The target was a cyclic nucleotide-binding domain-containing protein from Pseudomonadota. The binding site was a largely hydrophobic surface, formed by a helical stretch in the latter part of the chain and the loops beside it, with a few polar and charged side chains among the nonpolar ones.

Target sequence: MVKPENLGRIIDEHPFFQGIDAPLRELLIGCAANERYDAGQFLFRQGQSAEKFFLIRAGTVAVEIDQPGRPPIIIETIAEGDIAGWAWMVAPYQSTFDARAMNLVRALSFDAQCLRRKMEVDPALGFEVMRRFVPVMAHRLAAARLQMLDLYGPTKKPKAAKPAKPEKAEAKSKGKNRAADARLEKATGKKKKDG

The starting design was a 92-residue minibinder that met this site with three helices.

Starting sequence: SNPFIRLLKQFEGLYKEIKKLIKKFKNDPEKYAQLKSMESRFIALLIEFVFLLAVLSDNPNDKEAIRKIRKVVRKLEDVEDEFEDFKRRYDN

Backbone model:
């Protein structure tokens, strides 16, 4: 017999789930399981169907790129309190990296199909789950030294920050930008910026 | 810091405000429906945003994904503008 009450306590105490309400908590418990991995075992493998994500309760996990005929490249290590695995959110739902236990790892796994079904029924709960992954992905992009893509235009802007208007594009404003700008212009004349 | 984190905080703030007004207008069917529509569109856009972050994690030089994520951010800003307009009209 499983001990579901332990899953609830683990979820309540884990920083990743701070501030969840009761409906989300029950959803997560219903999709969760305790898992254990000995050193050298894989939580998931590159190319495998991404059927779970993991909340690390103890131990350290190496996220690796498998290279045929070469040692793997460790791109990140994940420790107690962190989450591993987000390929379950993105078609084609295949893991893009290996996750290998570097020591004894205890984790709470969450069944992706279970979660996707519940999120389809209740999109607001789905949003609560998804938004918690966004900081993890953002940190990973920064940790990989991926310069912030010109999503915000800060680090890329300096080269275009001319004294005059950035004419950021009108000179080369390809049709794409025009469509978006026209829509934005129509939607508002007020704010449009950061908060 | 991280400019991605600033953008995420902006979207989290917007979501919290939409939820507050949904509770406030729960007994006004027309305004409740408008707010739920904004919430639903915001949720769909945030899911797409997360999807594109995952794509960029795998391939940081994917120019198409960069272009798409910028479009998603603009659409999220459109929802924010719609919400601010709603507040101006109905939440004085």
């Amino acid at each position: 017999m499983v001990k579901p009450e332990n899953l609830g306590r683990i979820i309540d105490e884990h920083p990743f789930f701070q501030g969840i309400d009761a409906p989300l908590r029950e959803l997560l418990i219903g999709c969760a399981a305790n898992e254990r991995y000995d050193a050298g075992q894989f939580l998931f493998r590159q190319g495998q169907s991404a059927e779970k994500f993991f909340l690390i309760r103890a131990g350290t996990v190496a996220v690796e790129i498998d290279q045929p005929g070469r040692p793997p490249i460790i791109i990140e290590t994940i420790a107690e309190g962190d989450i591993a695995g987000w390929a379950w959110m993105v078609a084609p739902y295949q893991s893009t990296f290996d996750a290998r236990a570097m020591n004894l790892v205890r984790a709470l796994s969450f069944d992706a199909q279970c979660l996707r079904r519940k999120m389809e029924v209740d999109p607001a709960l789905g949003f609560e789950v998804m938004r918690r992954f966004v900081p993890v992905m953002a940190h990973r992009l920064a940790a990989a030294r991926l310069q912030m893509l010109d999503l915000y235009g800060p680090t890329k802007k300096p080269k275009a920050a001319k004294p005059a208007k950035p004419e950021k594009a009108e000179a080369k404003s390809k049709g794409k930008n025009r469509a978006a700008d026209a829509r934005l212009e129509k939607a508002t004349g007020k704010k449009k910026k950061d908060g | 810091s991280n400019p991605f984190i600033r953008l995420l905080k902006q979207f989290e703030g917007l979501y919290k405000e939409i939820k507050k007004l949904i509770k406030k207008f729960k007994n006004d069917p027309e305004k409740y429906a408008q707010l739920k529509s904004m919430e639903s569109r915001f949720i769909a856009l945030l899911i797409e945003f997360v999807f594109l972050l995952a794509v960029l994690s795998d391939n940081p030089n994917d120019k198409e994904a960069i272009r798409k994520i910028r479009k998603v951010v603009r659409k999220l800003e459109d929802v924010e503008d719609e919400f601010e307009d709603f507040k101006r009209r109905y939440d004085n």

All structures and outcomes were computed rather than measured, so every effect on binding should be read as a prediction. Each mutant was made from, and compared with, the best design up to that point, called the reference.

## Mutant 1: p.Leu53Tyr

Leu53, in binder helix 2, lay against target Val134 and Met137 and was replaced with tyrosine. Predicted binding was far weaker, and the starting design remained the reference. The mutant could not be placed on the target with confidence, suggesting that a bulky ring with a hydroxyl group fitted this nonpolar patch poorly.

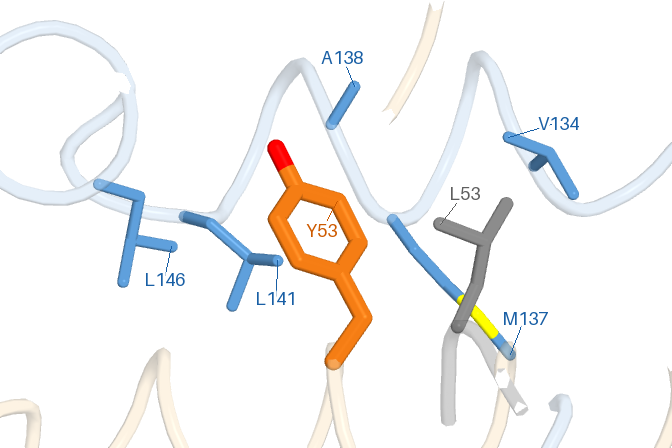
The p.Leu53Tyr site, with the old side chain in gray, the new one in orange, and target Val134, Met137, Ala138, Leu141 and Leu146 in blue. These views use one predicted model apiece and draw its polar contacts as dashes; some don't hold up in repeat predictions, and the text doesn't count them.

## Mutant 2: p.Leu53Arg

The same binder leucine, in contact with target Val134 and Met137, was changed to arginine. This mutant ranked far lower and was dropped. No reliable bound arrangement emerged. Burying a charge was probably costly, and both substitutions were consistent with a need for a moderately sized, nonpolar side chain.

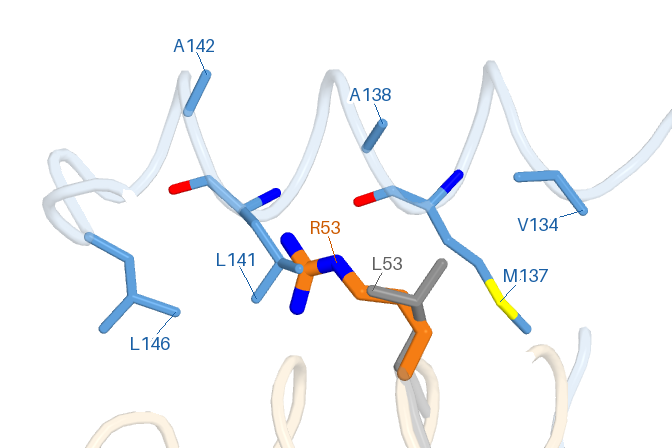
The p.Leu53Arg mutant laid onto the earlier pose, near target residues including Val134, Met137 and Leu141.

## Mutant 3: p.Ser57Met

Methionine replaced Ser57 of binder helix 2, which rested against target Trp86. Predicted binding was far stronger, and the mutant became the reference. Met57 kept the Trp86 contact and also reached target Met137, Arg140 and Leu141, so its long, flexible side chain probably filled space that serine had left empty.

The binder also shifted. Its Pro3 met target Leu151, its Leu8 met target Arg131, and its Gln10 formed a hydrogen bond to target Tyr152. Binder Ile47, Val50 and Phe51 lost their respective contacts with target Met130, Val134 and Val90.

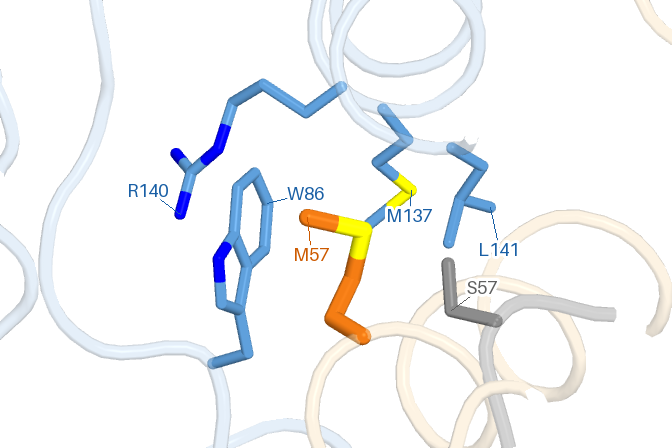
The p.Ser57Met site with target Trp86, Met137, Arg140 and Leu141.

## Mutant 4: p.Asp58Gly

Asp58 of binder helix 2, which hydrogen-bonded to target Thr96 and touched both Thr96 and Phe97, was changed to glycine. The ranking was essentially unchanged, and aspartate was retained. Gly58 made no persistent target contact, but in the adjusted pose binder Pro3 reached target Gln147 and binder Leu53 reached target Leu141. These gains may have offset the loss, or the hydrogen bond may have contributed little.

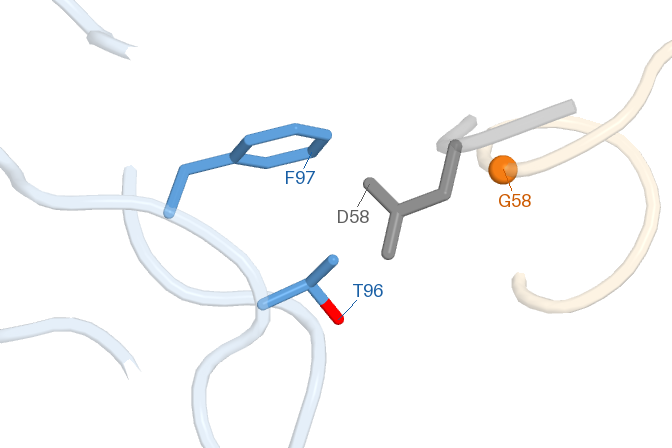
The p.Asp58Gly site beside target Thr96 and Phe97.

## Mutant 5: p.Met57Ala

Binder Met57, which contacted target Trp86, Met137, Arg140 and Leu141, was shortened to alanine. The mutant ranked far below the reference, so methionine stayed. Ala57 only grazed Met137. The binder moved, gaining contacts through its Ile47 and Val50 but losing others through Pro3 and Leu8, along with the hydrogen bond from its Gln10 to target Tyr152. Both serine and alanine appeared too short to fill this part of the site.

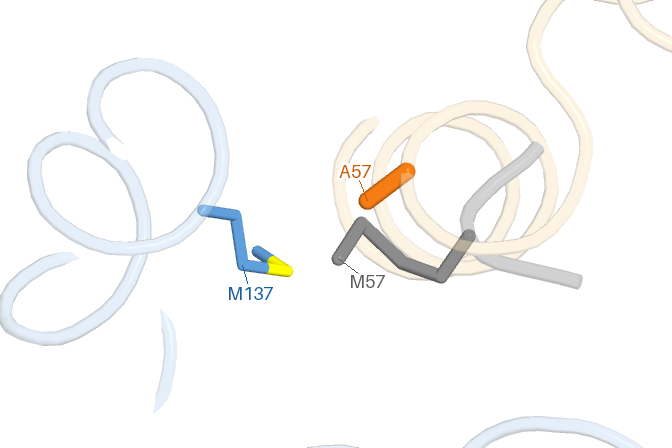
The p.Met57Ala site and target Met137, with the old binder laid onto the new pose.

## Mutant 6: p.Arg70Val

Valine was substituted for Arg70 of binder helix 3, which hydrogen-bonded to the backbone of target Asp150 and lay against Leu151. Predicted binding weakened, and the mutation was not kept. Val70 had no lasting target contact, and binder Gln10 and Val73 both lost their interactions with target Tyr152 as the pose changed. Arginine probably helped secure this target loop through a reach and hydrogen-bonding ability that valine lacks.

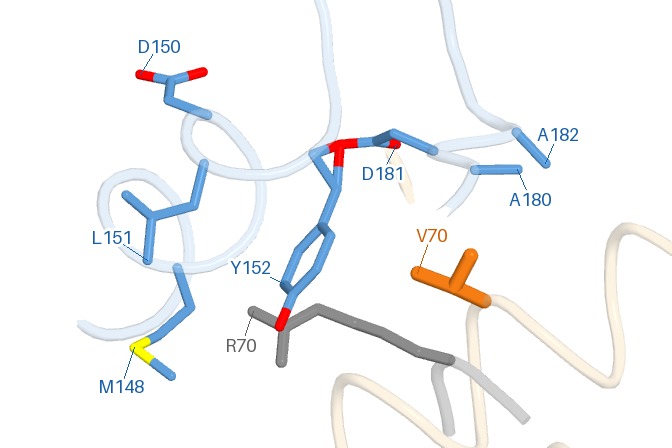
The p.Arg70Val site among target residues including Asp150, Leu151 and Tyr152.

## Mutant 7: p.Lys63Leu

Lys63 of binder helix 3, which had no consistent contact with the target, was changed to leucine. The two designs ranked about equally, and the reference stood. Although the pose shifted, leucine did not engage the target either, which probably explained the tolerance for losing the charge.

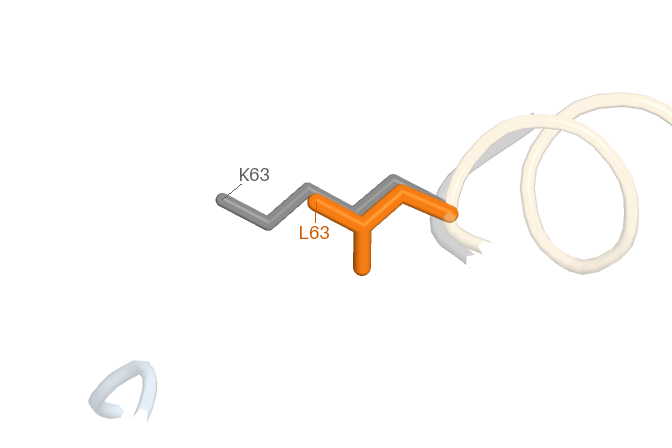
The p.Lys63Leu site with the old binder laid onto the new pose and no target residue near enough to draw.

## Mutant 8: p.Glu12Asp

Glu12 of binder helix 1 lay along target Arg131 and formed a salt bridge with it. Aspartate, which has the same charge but is one methylene shorter, gave weaker predicted binding and was not adopted. The salt bridge survived in a shifted pose, but the packing against Arg131 did not. Side-chain length therefore seemed to matter even with the charge preserved.

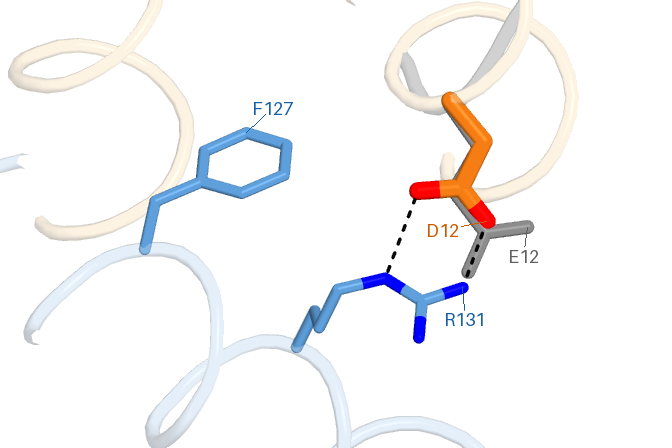
The p.Glu12Asp site with target Phe127 and Arg131, the old binder superimposed on the new pose.

## Mutant 9: p.Ile66Ala

Alanine replaced Ile66 of binder helix 3, which only brushed target Leu149. The mutant ranked lower, and isoleucine was kept. Ala66 did settle against Leu149, but the binder moved and its Ile69 lost contact with target Leu151. The larger side chain may have helped position helix 3 along this target loop.

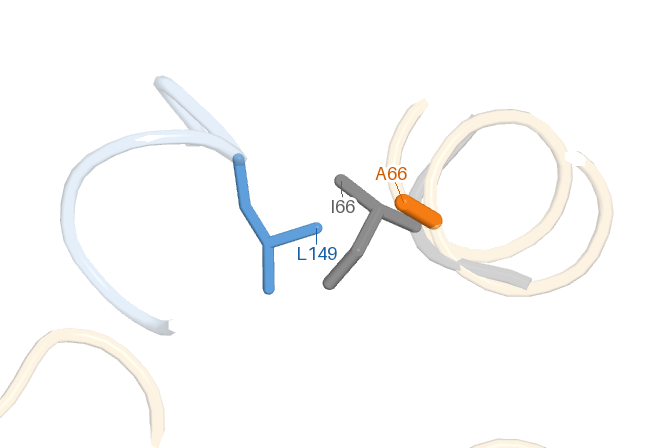
The p.Ile66Ala site and target Leu149, with the old binder overlaid on the new pose.

## Mutant 10: p.Val73Ile

Val73 of binder helix 3, which sat against target Leu151 and Tyr152, was enlarged to isoleucine. Binding was predicted to be weaker, leaving the reference in place. Ile73 contacted target Arg183 instead of those two residues, and the hydrogen bond from binder Gln10 to Tyr152 disappeared in the altered pose. One extra carbon may have been enough to disturb the fit.

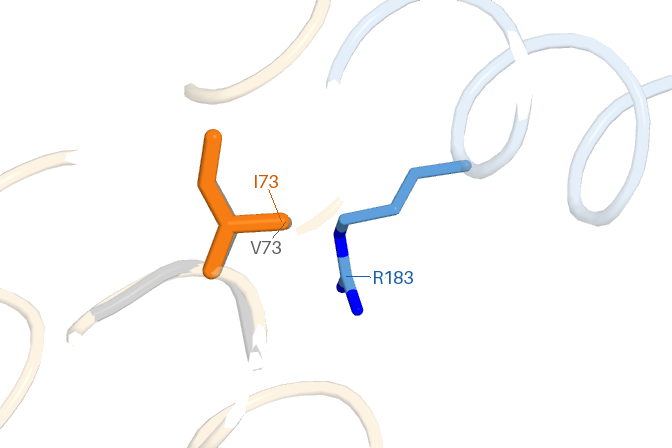
The p.Val73Ile site and target Arg183, with the old binder laid onto the new pose.

## Mutant 11: p.Leu46Asp

Leu46 of binder helix 2 contacted target Phe127 and Arg131 and was changed to aspartate. The result was far weaker predicted binding, and leucine was retained. The modelled complex was too uncertain to assign contacts. Despite the nearby arginine, losing hydrophobic surface and placing a carboxylate beside Phe127 probably cost more than any charge attraction could repay.

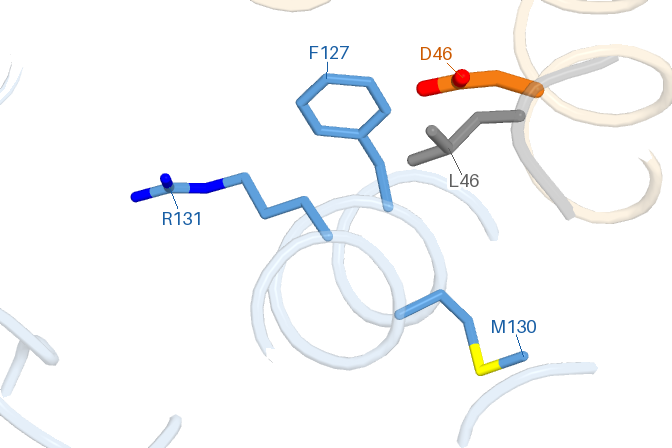
The p.Leu46Asp mutant laid onto the earlier pose, with target Phe127, Met130 and Arg131.

## Mutant 12: p.Phe42Thr

Threonine replaced Phe42 of binder helix 2, which leaned on target Phe127. This mutant ranked higher and became the reference, carrying p.Ser57Met with it. Thr42 made only marginal contact with Phe127, while a shift in pose restored the contact between binder Ile47 and target Met130. Removing the large ring may have let helix 2 sit more favorably on the target.

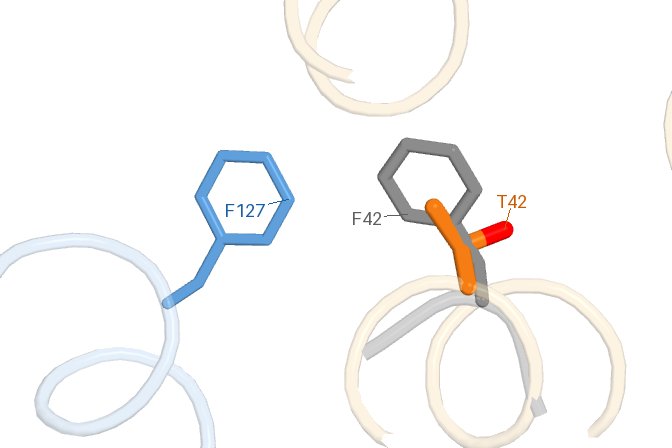
The p.Phe42Thr site and target Phe127, with the old binder superimposed on the new pose.

## Mutant 13: p.Val50Tyr

Val50 of binder helix 2, nestled among target Met89, Met130, Phe133 and Met137, was changed to tyrosine. The mutant ranked far lower and was set aside. No dependable pose was obtained. The hydrophobic pocket that accommodated valine probably lacked room for a rigid ring and its hydroxyl group.

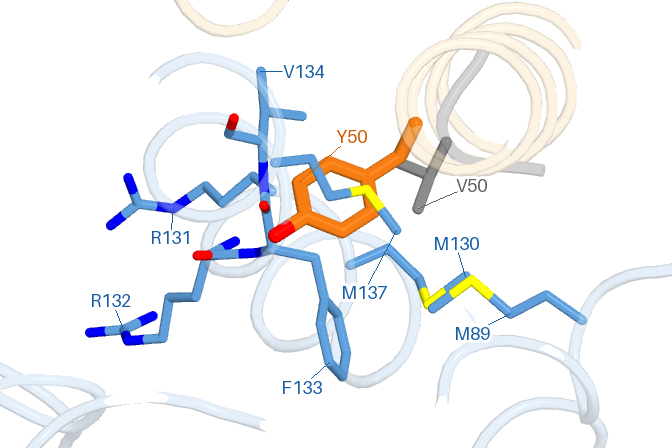
The p.Val50Tyr mutant laid onto the earlier pose, among target residues including Met89, Met130, Phe133 and Met137.

## Mutant 14: p.Asn2Gln

Asn2, in the binder's N-terminal loop, lightly touched target Ala138 and Ala142 and was lengthened to glutamine. Predicted binding stayed about the same, so the mutation was not carried forward. Gln2 formed a hydrogen bond to target Gln147. At a chain end, where flexibility and competition from water are likely, such a bond may have been worth little.

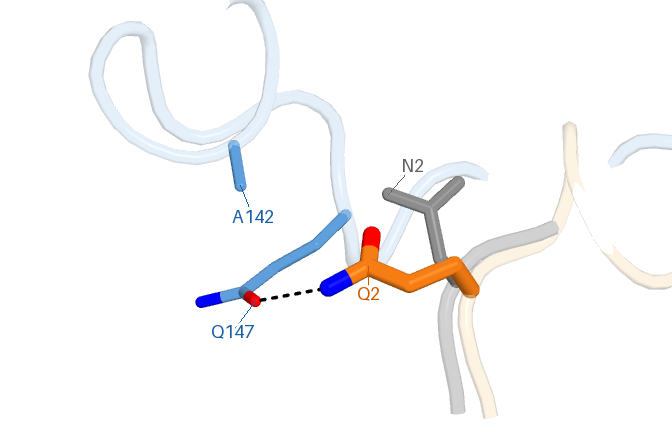
The p.Asn2Gln site with target Ala142 and Gln147, the old binder overlaid on the new pose.

## Mutant 15: p.Phe51Lys

Phe51 of binder helix 2, which lay against target Met89 and Met130, was replaced with lysine. Predicted binding was stronger, and this mutant took over as the reference. The pose shifted, and Lys51 only skimmed target Met89 and Val90. These contacts did not explain the gain, although a flexible side chain may have been easier to accommodate than a rigid ring.

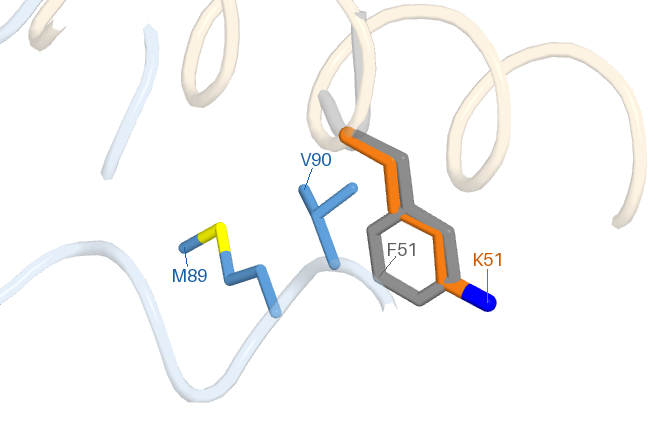
The p.Phe51Lys site with target Met89 and Val90, the old binder laid onto the new pose.

## Mutant 16: p.Leu7Val

Valine replaced Leu7 of binder helix 1, which made only glancing contact with target Leu151 and Tyr152. The mutant ranked about level with the reference, and leucine remained. Val7 rested more fully against both residues in a shifted pose, suggesting that either aliphatic side chain was adequate here.

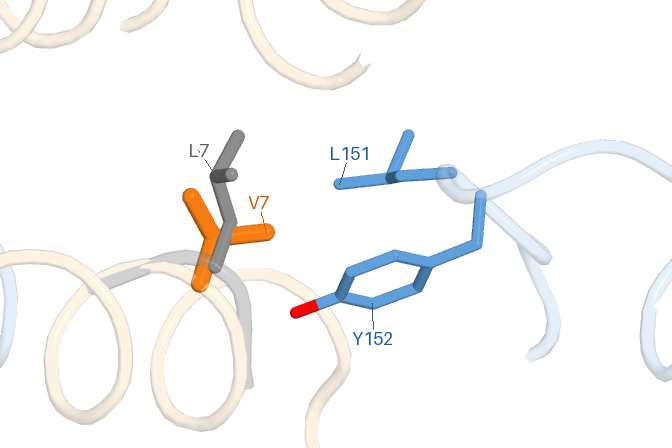
The p.Leu7Val site beside target Leu151 and Tyr152.

## Final design and site preferences

The best design overall combined p.Ser57Met, p.Phe42Thr and p.Phe51Lys, all in helix 2. It ranked far higher than the starting design, and its interface was predicted with confidence.

Final sequence: SNPFIRLLKQFEGLYKEIKKLIKKFKNDPEKYAQLKSMESRTIALLIEFVKLLAVLMDNPNDKEAIRKIRKVVRKLEDVEDEFEDFKRRYDN

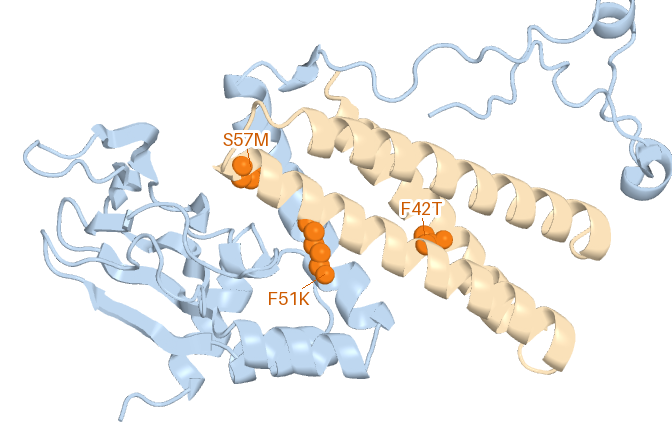
The whole final complex, with the target in pale blue, the binder in pale orange and the side chains that differ from the start as orange spheres.

The predictions favored a binder whose helix 2 presented well-fitted hydrophobic side chains. Leu46 lay against target Phe127, Met130 and Arg131, the compact Val50 sat among target Met89, Met130 and Met137, and Leu53 covered target Val134 and Met137. At binder position 57, a methionine long enough to reach from target Trp86 to Leu141 was strongly preferred to serine or alanine. At binder positions 42 and 51, however, threonine and lysine, respectively, ranked above phenylalanine despite touching the target less.

Around this core, the predictions favored binder Glu12 for both charge pairing and packing with target Arg131, and binder Arg70 for reaching the backbone of target Asp150. Binder Ile66 and Val73 suited the target loop from Leu149 to Tyr152. The hydrogen bond from binder Gln10 to target Tyr152 was lost in several lower-ranked mutants, but its own contribution was never isolated. Binder positions 2, 7, 58 and 63 each tolerated the one substitution tried.

The binder changes to avoid most, according to the predictions, were tyrosine at 50 or 53, a charged residue such as aspartate at 46 or arginine at 53, and a short side chain at 57. Shortening residues 12, 66 or 70, or enlarging residue 73, carried a smaller but clear cost in predicted binding.